Interviewer: The target is a bacterial RapZ C-terminal domain-containing protein, possibly just one domain of it: MQKLTLISFGFKYGIPNANYYFDVSFAKNPARESRWSLFDQPDNAMMDYVLSQPKVEDFINALLPMLDVIITLDDDARIALGCNAGRHRSAIIVEHVASKIRAKGIDVEVIHREWKK

The starting binder is a nanobody: EVQLVESGGRLVRTGGSLRLSCAASGLTSDNYIMSWFRQAPGKEREVVADIEINSGSTWHADFVKGRFTISRDNAKNTVYLQMNSLKPEDTAVYYCARYDHGDYRDTMHWGQGTQVTVSS

Co-folded model of the target and the binder:
């Protein structure tokens, strides 16, 4: 009941095995900005770029209550968030959501599939 | 307009080597990702390798790691796929593709494909 796994992934590399899937490609892609490359790790400026978008804020505000419900339905749920390459938008949103869930005392595993370390 | 033309696909024996080429024209000056995909009969198209043109950073799928290498020649606007230790499972149409940074929804531009056939 206390474990969630949040996965960021790129649709172009195949869809991972998960219980719930969300496409976050609606967010403006930081890689369209000349200051960033697709292979750059997210920095604070890139995180702000993604997280300050009103559509991203609305999505996260709706997702967090949904995750509260999912925890009561499944004690080991896997939630995958994807964009095309899975390096920026999905990874940034997963990290932010994980931070919010951990602040509630819930154990969250994060897997950034396209950033394997 | 972006145009991508693959070449180099042919019949080769198991264990053989082959180099595919993708000539690009109509490109903007911005940074972009070039990819090789493949599609075997009855299967979905799958990504084989990526390269970021400006930095030269690469990614390769696990099923080709150690055997295939993506590379570039920016002076010729050409990307290559060096294919070594070929197996019958590598038989597929190979596609060159470009991912443009300028789109808020990701847009892929595709070549026409080149057939690679690996015989036992």
């Amino acid at each position: 009941m206390q474990k969630l796994t949040l996965i960021s992934f790129g649709f172009k590399y195949g869809i991972p095995n998960a219980n719930y899937y969300f496409d976050v490609s609606f967010a403006k892609n930081p890689a369209r900005e000349s200051r960033w490359s697709l292979f750059d790790q997210p920095d604070n400026a890139m995180m702000d770029y993604v997280l300050s978008q009103p559509k991203v804020e609305d999505f996260i505000n709706a997702l967090l209550p949904m995750l509260d419900v999912i925890i009561t339905l499944d004690d080991d749920a896997r939630i995958a968030l994807g964009c095309n390459a899975g390096r920026h938008r999905s990874a940034i949103i997963v990290e932010h959501v994980a931070s919010k869930i951990r602040a509630k005392g819930i154990d969250v595993e994060v897997i950034h599939r396209e950033w394997k370390k | 307009e972006v145009q991508l033309v693959e070449s180099g696909g042919r019949l080769v024996r198991t264990g053989g080597s082959l180099r595919l080429s993708c000539a690009a024209s109509g490109l903007t000056s911005d940074n972009y990702i070039m990819s090789w995909f493949r599609q075997a009969p009855g299967k979905e198209r799958e990504v084989v390798a990526d390269i970021e043109i400006n930095s030269g950073s690469t990614w390769h799928a696990d099923f080709v790691k150690g055997r295939f290498t993506i590379s570039r020649d920016n002076a010729k606007n050409t990307v290559y796929l060096q294919m070594n230790s070929l197996k019958p499972e590598d038989t597929a149409v190979y596609y060159c593709a470009r991912y443009d940074h300028g789109d808020y929804r990701d847009t892929m531009h595709w070549g026409q494909g080149t057939q690679v056939t690996v015989s036992s």

Where do they meet?

Designer: Mostly on target loops. Numbering runs sequentially along each chain, with no antibody scheme. Target K12 and Y13 sit against binder S35, F37, V47, D50 and W59. The target's S37 to F39 stretch meets binder I33, E52 and S57, while the CDR3 loop reaches target N29, A31, R32, N84 and R89. Every structure and binding effect here comes from computation rather than experiment.

Interviewer: Each mutant is compared with the parent sequence, the best binder so far. In CDR1, S35 hydrogen-bonds to target K12. Is S35R beneficial, detrimental or neutral?

Designer: Detrimental, by prediction, and no reliable bound arrangement emerges. Arginine probably crowds the target lysine and repels its positive charge.

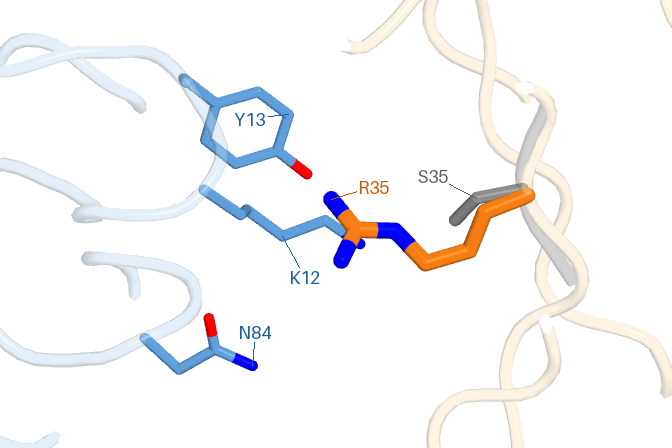
S35R beside target K12, Y13 and N84, with the old side chain gray, the new one orange and target residues blue. Only one of the repeated predictions is pictured each time, with dashes for its possible hydrogen bonds; some don't hold up in repeat predictions, and the text doesn't count them.

Interviewer: R105 in CDR3 grazes target D23, S25 and F26. Does R105M strengthen the binder's hold?

Designer: No, predicted binding stays roughly where it was, and the parent sequence keeps R105. Methionine makes no lasting contact, so those light touches seem to contribute little here.

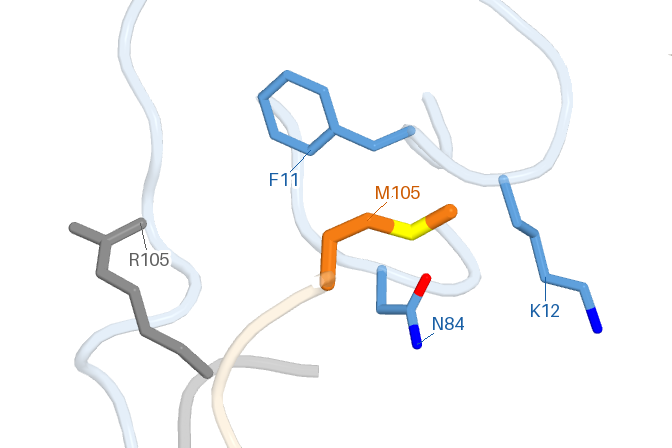
R105M with target F11, K12 and N84.

Interviewer: Its neighbor Y104 brushes target S25 and F26. How does Y104F stack up against the parent sequence?

Designer: Roughly level in the model, so Y104 stays. Phenylalanine, which lacks the hydroxyl, rests against target K55 instead, with no evident benefit.

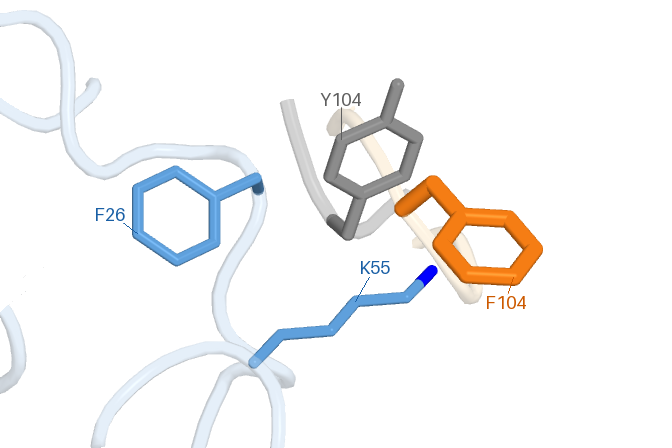
Y104F with target F26 and K55.

Interviewer: D106 in CDR3 hydrogen-bonds to target N29 and forms a salt bridge with target R89. Does D106R improve affinity?

Designer: No, predicted affinity drops. The mutant's placement is uncertain, likely because reversing the charge sets one arginine against another.

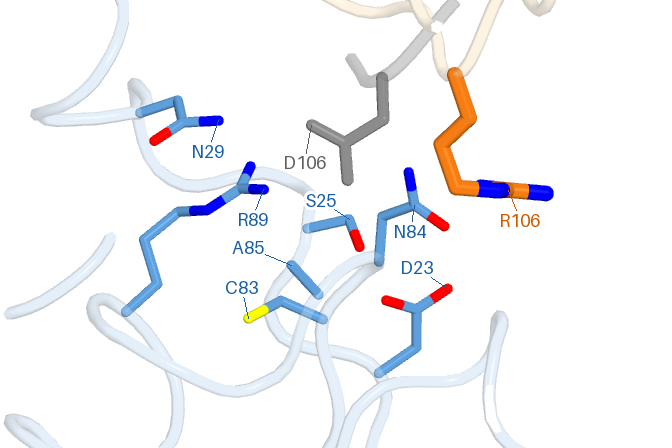
D106R with target N29, N84 and R89.

Interviewer: D103, also in CDR3, has no consistent contact with the target. After D103I, does the nanobody bind more or less avidly?

Designer: Less avidly, the prediction suggests, with no convincing complex. Contacts don't explain this, though the aspartate might support the loop's shape.

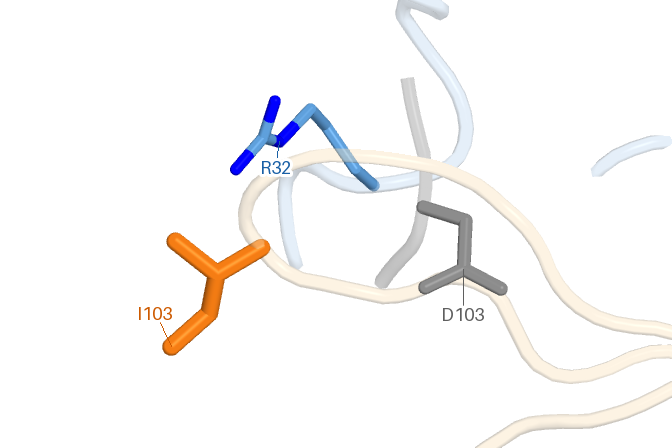
D103I with target R32.

Interviewer: Take R105G and D106L together. The arginine skims target D23, S25 and F26, and the aspartate bonds to target N29 and R89. Which label fits?

Designer: Detrimental, as computed, and the binder finds no dependable position. Leucine cannot form the salt bridge and glycine may loosen the loop, but this mutant doesn't separate their effects.

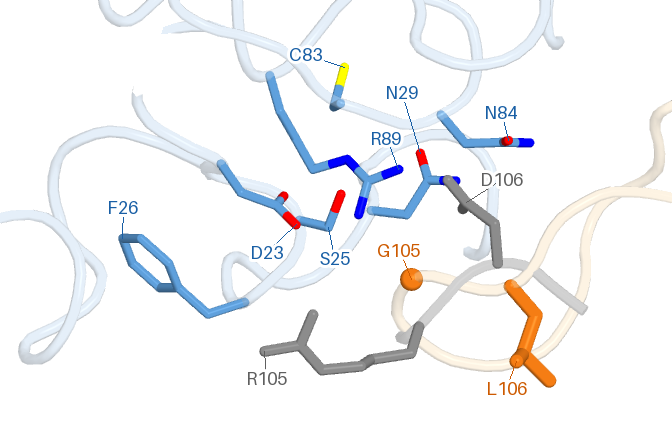
R105G and D106L with target D23, S25, F26, N29 and R89.

Interviewer: N31 in CDR1 makes no regular contact with the target. Does N31K strengthen the hold?

Designer: Yes, it strengthens predicted binding, and this becomes the parent sequence. The lysine hydrogen-bonds to the backbone of target A31 and W36 and lies against target R32 and E33, although binder E52 loses its packing against target F39. Lysine's length probably lets its amino group reach backbone carbonyls that asparagine cannot.

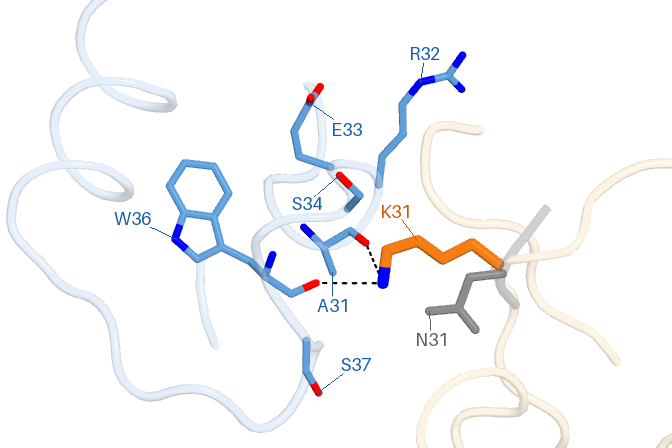
N31K with target A31, R32, E33 and W36.

Interviewer: In this parent sequence, binder D106 still pairs with target R89. How does D106S compare?

Designer: It falls behind on modelled binding. Serine keeps no stable contact, presumably because it is short and uncharged. Even a small polar residue seems unable to stand in for the acid.

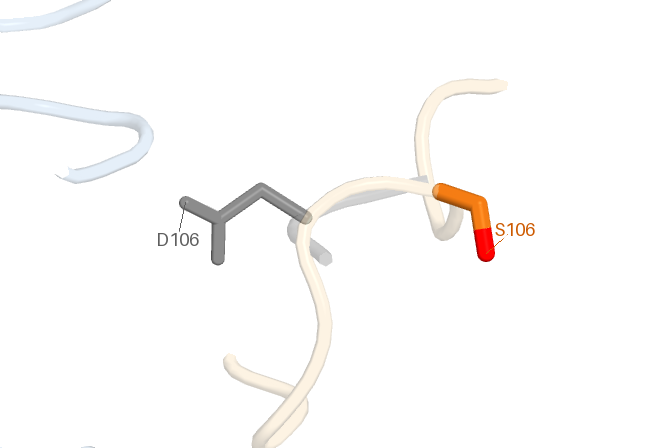
Close-up of the binder edit D106S.

Interviewer: E52 in CDR2 touches and hydrogen-bonds to target S37, and also bonds to the backbone of target L38. Does E52D improve affinity?

Designer: No, expected affinity drops. Aspartate only grazes target S37, L38 and F39, and new packing between binder H101 and target N29 doesn't compensate. With the charge unchanged, the likely problem is a side chain one carbon too short.

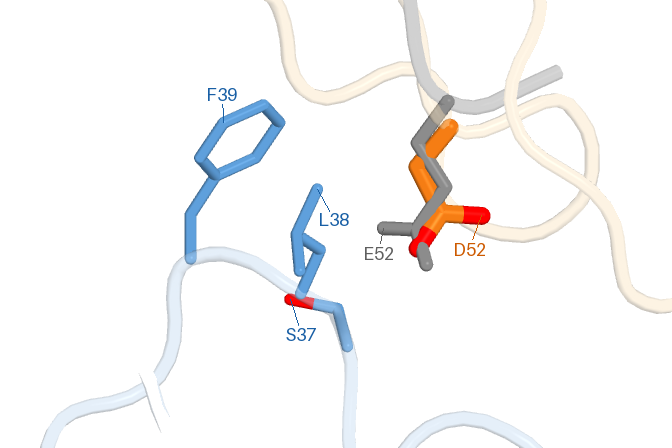
E52D with target S37, L38 and F39.

Interviewer: D50 in CDR2 forms a salt bridge with target K12 and a hydrogen bond with target Y13. Does the D50A mutant bind more or less avidly?

Designer: Far less avidly, by prediction, with no trustworthy binding geometry. Alanine can supply neither interaction, which probably leaves the target lysine enclosed without a countercharge.

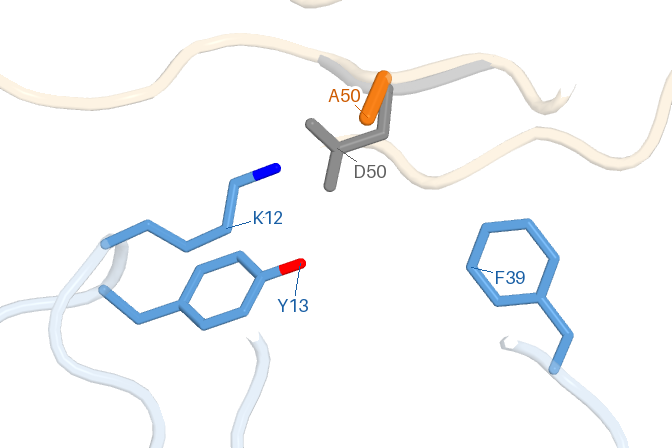
D50A with target K12, Y13 and F39.

Interviewer: S57 in CDR2 rests against target F39. Is S57W beneficial, detrimental or neutral?

Designer: Detrimental in the model, which cannot place the mutant with confidence. Aromatic rings can stack well, but there may be too little room here for tryptophan.

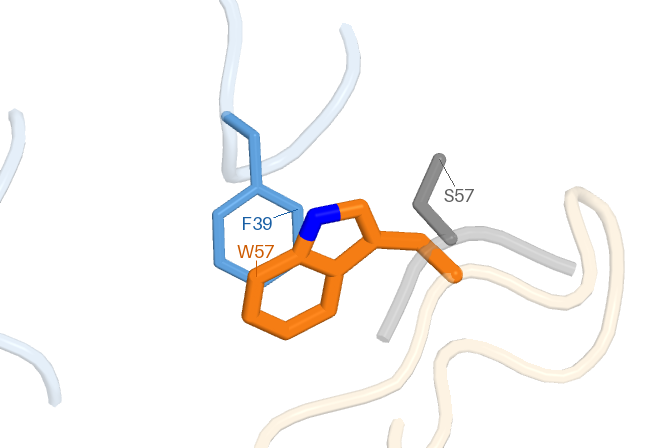
S57W with target F39.

Interviewer: Return to binder S35 and its hydrogen bond to target K12. Does S35P strengthen the hold?

Designer: No, predicted binding gets much weaker, and no clear docking emerges. Proline removes the hydroxyl and also the backbone amide hydrogen, so it may distort the local fold as well.

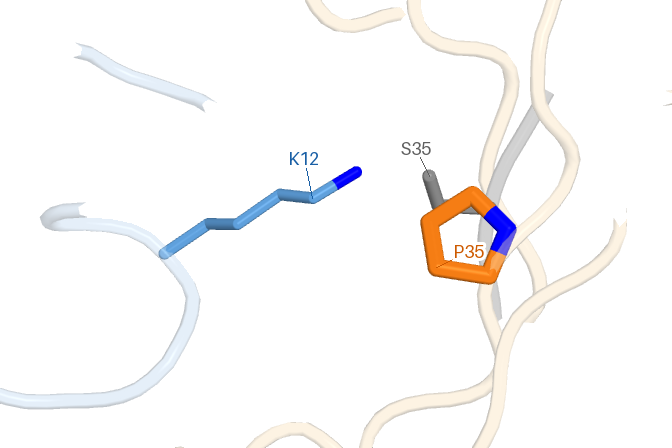
S35P with target K12.

Interviewer: How does D50Q stack up, replacing the acid that bonds to target K12 and Y13?

Designer: Far behind the parent sequence on computed binding, with the complex poorly defined. Glutamine can hydrogen-bond but is longer and neutral, which suggests that polarity alone is not enough.

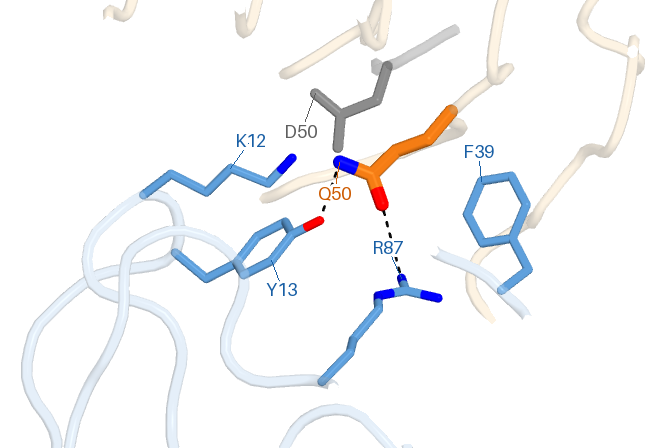
D50Q with target K12, Y13, F39 and R87.

Interviewer: Now combine D50V and S57V, where the aspartate holds target K12 and Y13 and the serine touches target F39. Does affinity improve?

Designer: No, predicted affinity drops sharply, and there is no credible arrangement to inspect. Given the other D50 mutants, losing the acid could suffice. The effect of S57V alone is unknown.

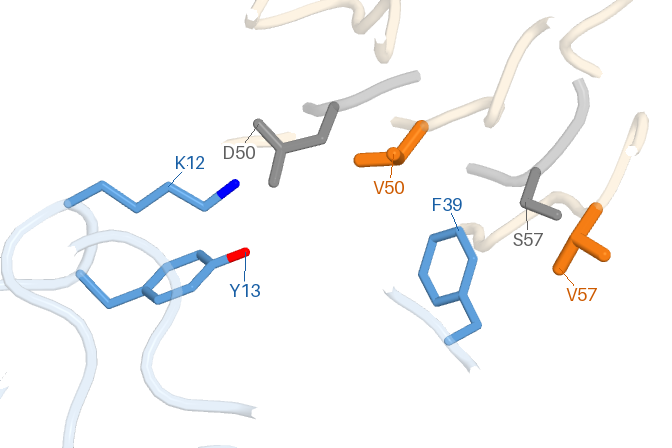
D50V and S57V with target K12, Y13 and F39.

Interviewer: Binder E52 bonds to target S37 and the L38 backbone, while Y99 in CDR3 hydrogen-bonds to target N29 and R89. After E52R with Y99W, is binding more or less avid?

Designer: Much less avid, the model suggests, and the binder's position is unresolved. Arginine cannot accept hydrogen bonds as glutamate does, and tryptophan adds bulk while removing a hydroxyl. Either or both could be responsible.

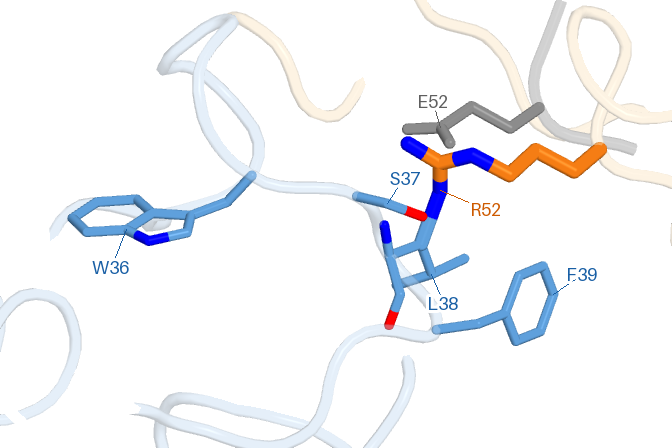
E52R with target W36, S37, L38 and F39.

Interviewer: I33 in CDR1 leans on target L38. Which label does I33V get?

Designer: Beneficial, by prediction, so it joins N31K in the parent sequence. Valine only brushes target K12 and L38. Meanwhile binder E52 gains packing against target L38, binder R105 settles against target S25 and F26, and binder Y99 loses its hydrogen bonds to target N29 and R89. Trimming a methyl group may let the surrounding interface seat better.

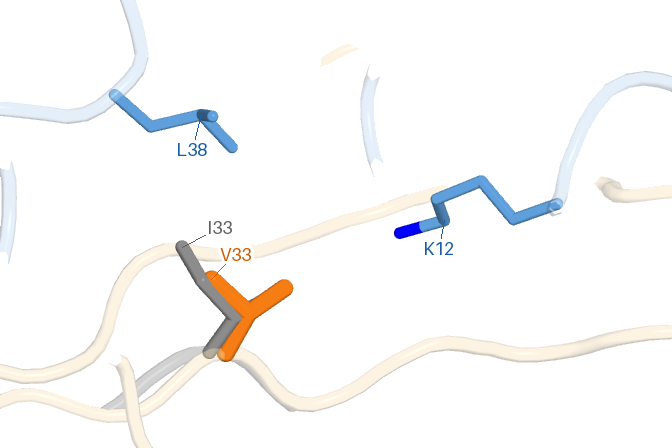
I33V with target K12 and L38.

Interviewer: In CDR2, S57 touches target F39, and W59 lies against target Y13 and F39. Do S57G and W59Y together strengthen the hold?

Designer: Yes, modelled binding strengthens, and both edits are carried forward. Tyrosine keeps the same aromatic partners, while glycine scarcely reaches target F39. Smaller side chains may ease the fit, but neither edit can take the credit alone.

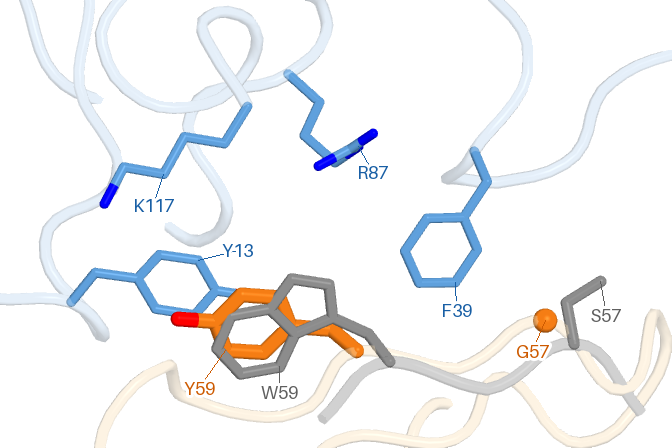
S57G and W59Y with target Y13, F39, R87 and K117.

Interviewer: Binder S35 bonds to target K12, and binder E52 nestles against target S37 and L38, bonding to the latter's backbone. How does S35Q with E52N compare with the parent sequence?

Designer: Far behind it in predicted binding, without a reliable complex. Glutamine may crowd the lysine and asparagine may fall short of the target loop. That fits the single edits at these positions, though each one's share is unclear.

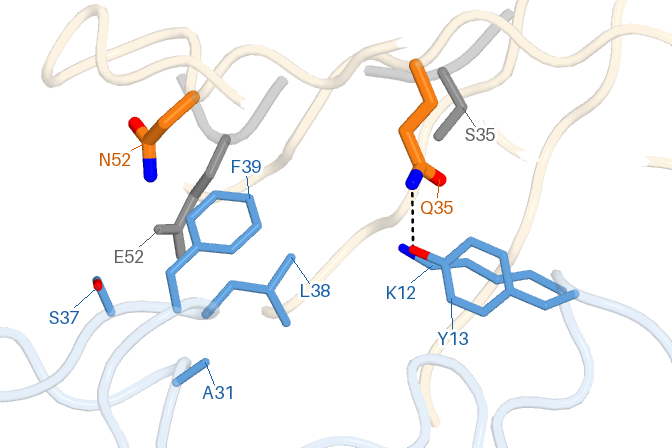
S35Q and E52N with target K12, Y13, S37 and L38.

Interviewer: Binder K31 now hydrogen-bonds to the backbone of target A31, E33 and W36 and lies along target R32. Does K31W improve affinity?

Designer: No, computed affinity drops steeply. Tryptophan sits against target R32 and S34, but the backbone bonds are gone. Packing apparently cannot replace what the lysine's amino group provides.

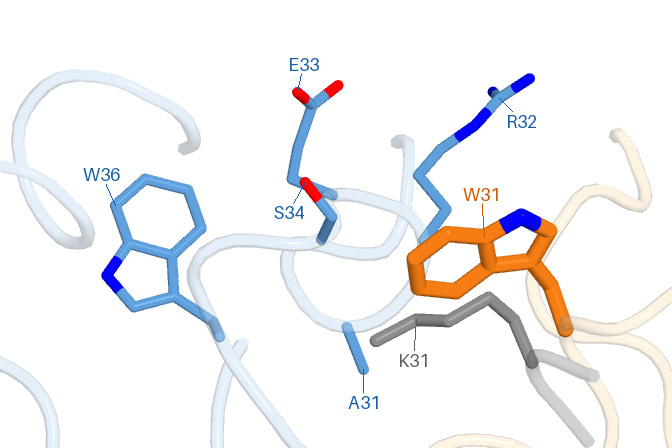
K31W with target A31, R32, E33, S34 and W36.

Interviewer: Which design ranks best overall?

Designer: The one carrying N31K, I33V, S57G and W59Y. It has a confidently modelled interface and is predicted to bind far better than the starting nanobody.

Its sequence is: EVQLVESGGRLVRTGGSLRLSCAASGLTSDKYVMSWFRQAPGKEREVVADIEINSGGTYHADFVKGRFTISRDNAKNTVYLQMNSLKPEDTAVYYCARYDHGDYRDTMHWGQGTQVTVSS

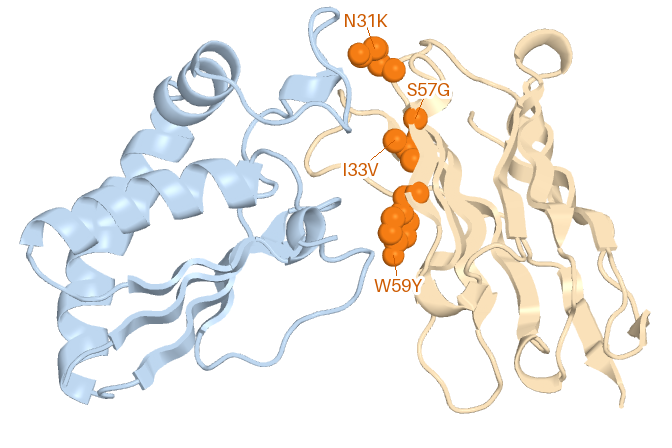
The whole final complex, with the target pale blue, the binder pale orange and the side chains that differ from the start as orange spheres.

Interviewer: What does this target want from a binder?

Designer: The predictions favor acids facing its positive charges: binder D50 for target K12, with a hydrogen bond to target Y13, and binder D106 for target R89. Around target K12 they favor a small serine at binder position 35, while framework F37 and V47 supply packing, although neither is varied here.

They also favor side chains able to reach the target's backbone: lysine at binder position 31 for target A31, E33 and W36, and glutamate at binder position 52 for target L38. Nearby, modest size does well, with binder V33 and the combination of G57 and Y59, the tyrosine lying against target Y13 and F39. In the final model, binder H101 also bonds to target N29 and binder R105 pairs with target D23, though methionine at 105 is tolerated in the starting design.

The predictions argue against removing the acid at binder position 50 or 106, shortening E52, putting arginine or proline at 35, or placing tryptophan at 31 or 57. They also caution against treating a residue like binder D103 as free to change simply because it shows no consistent contact.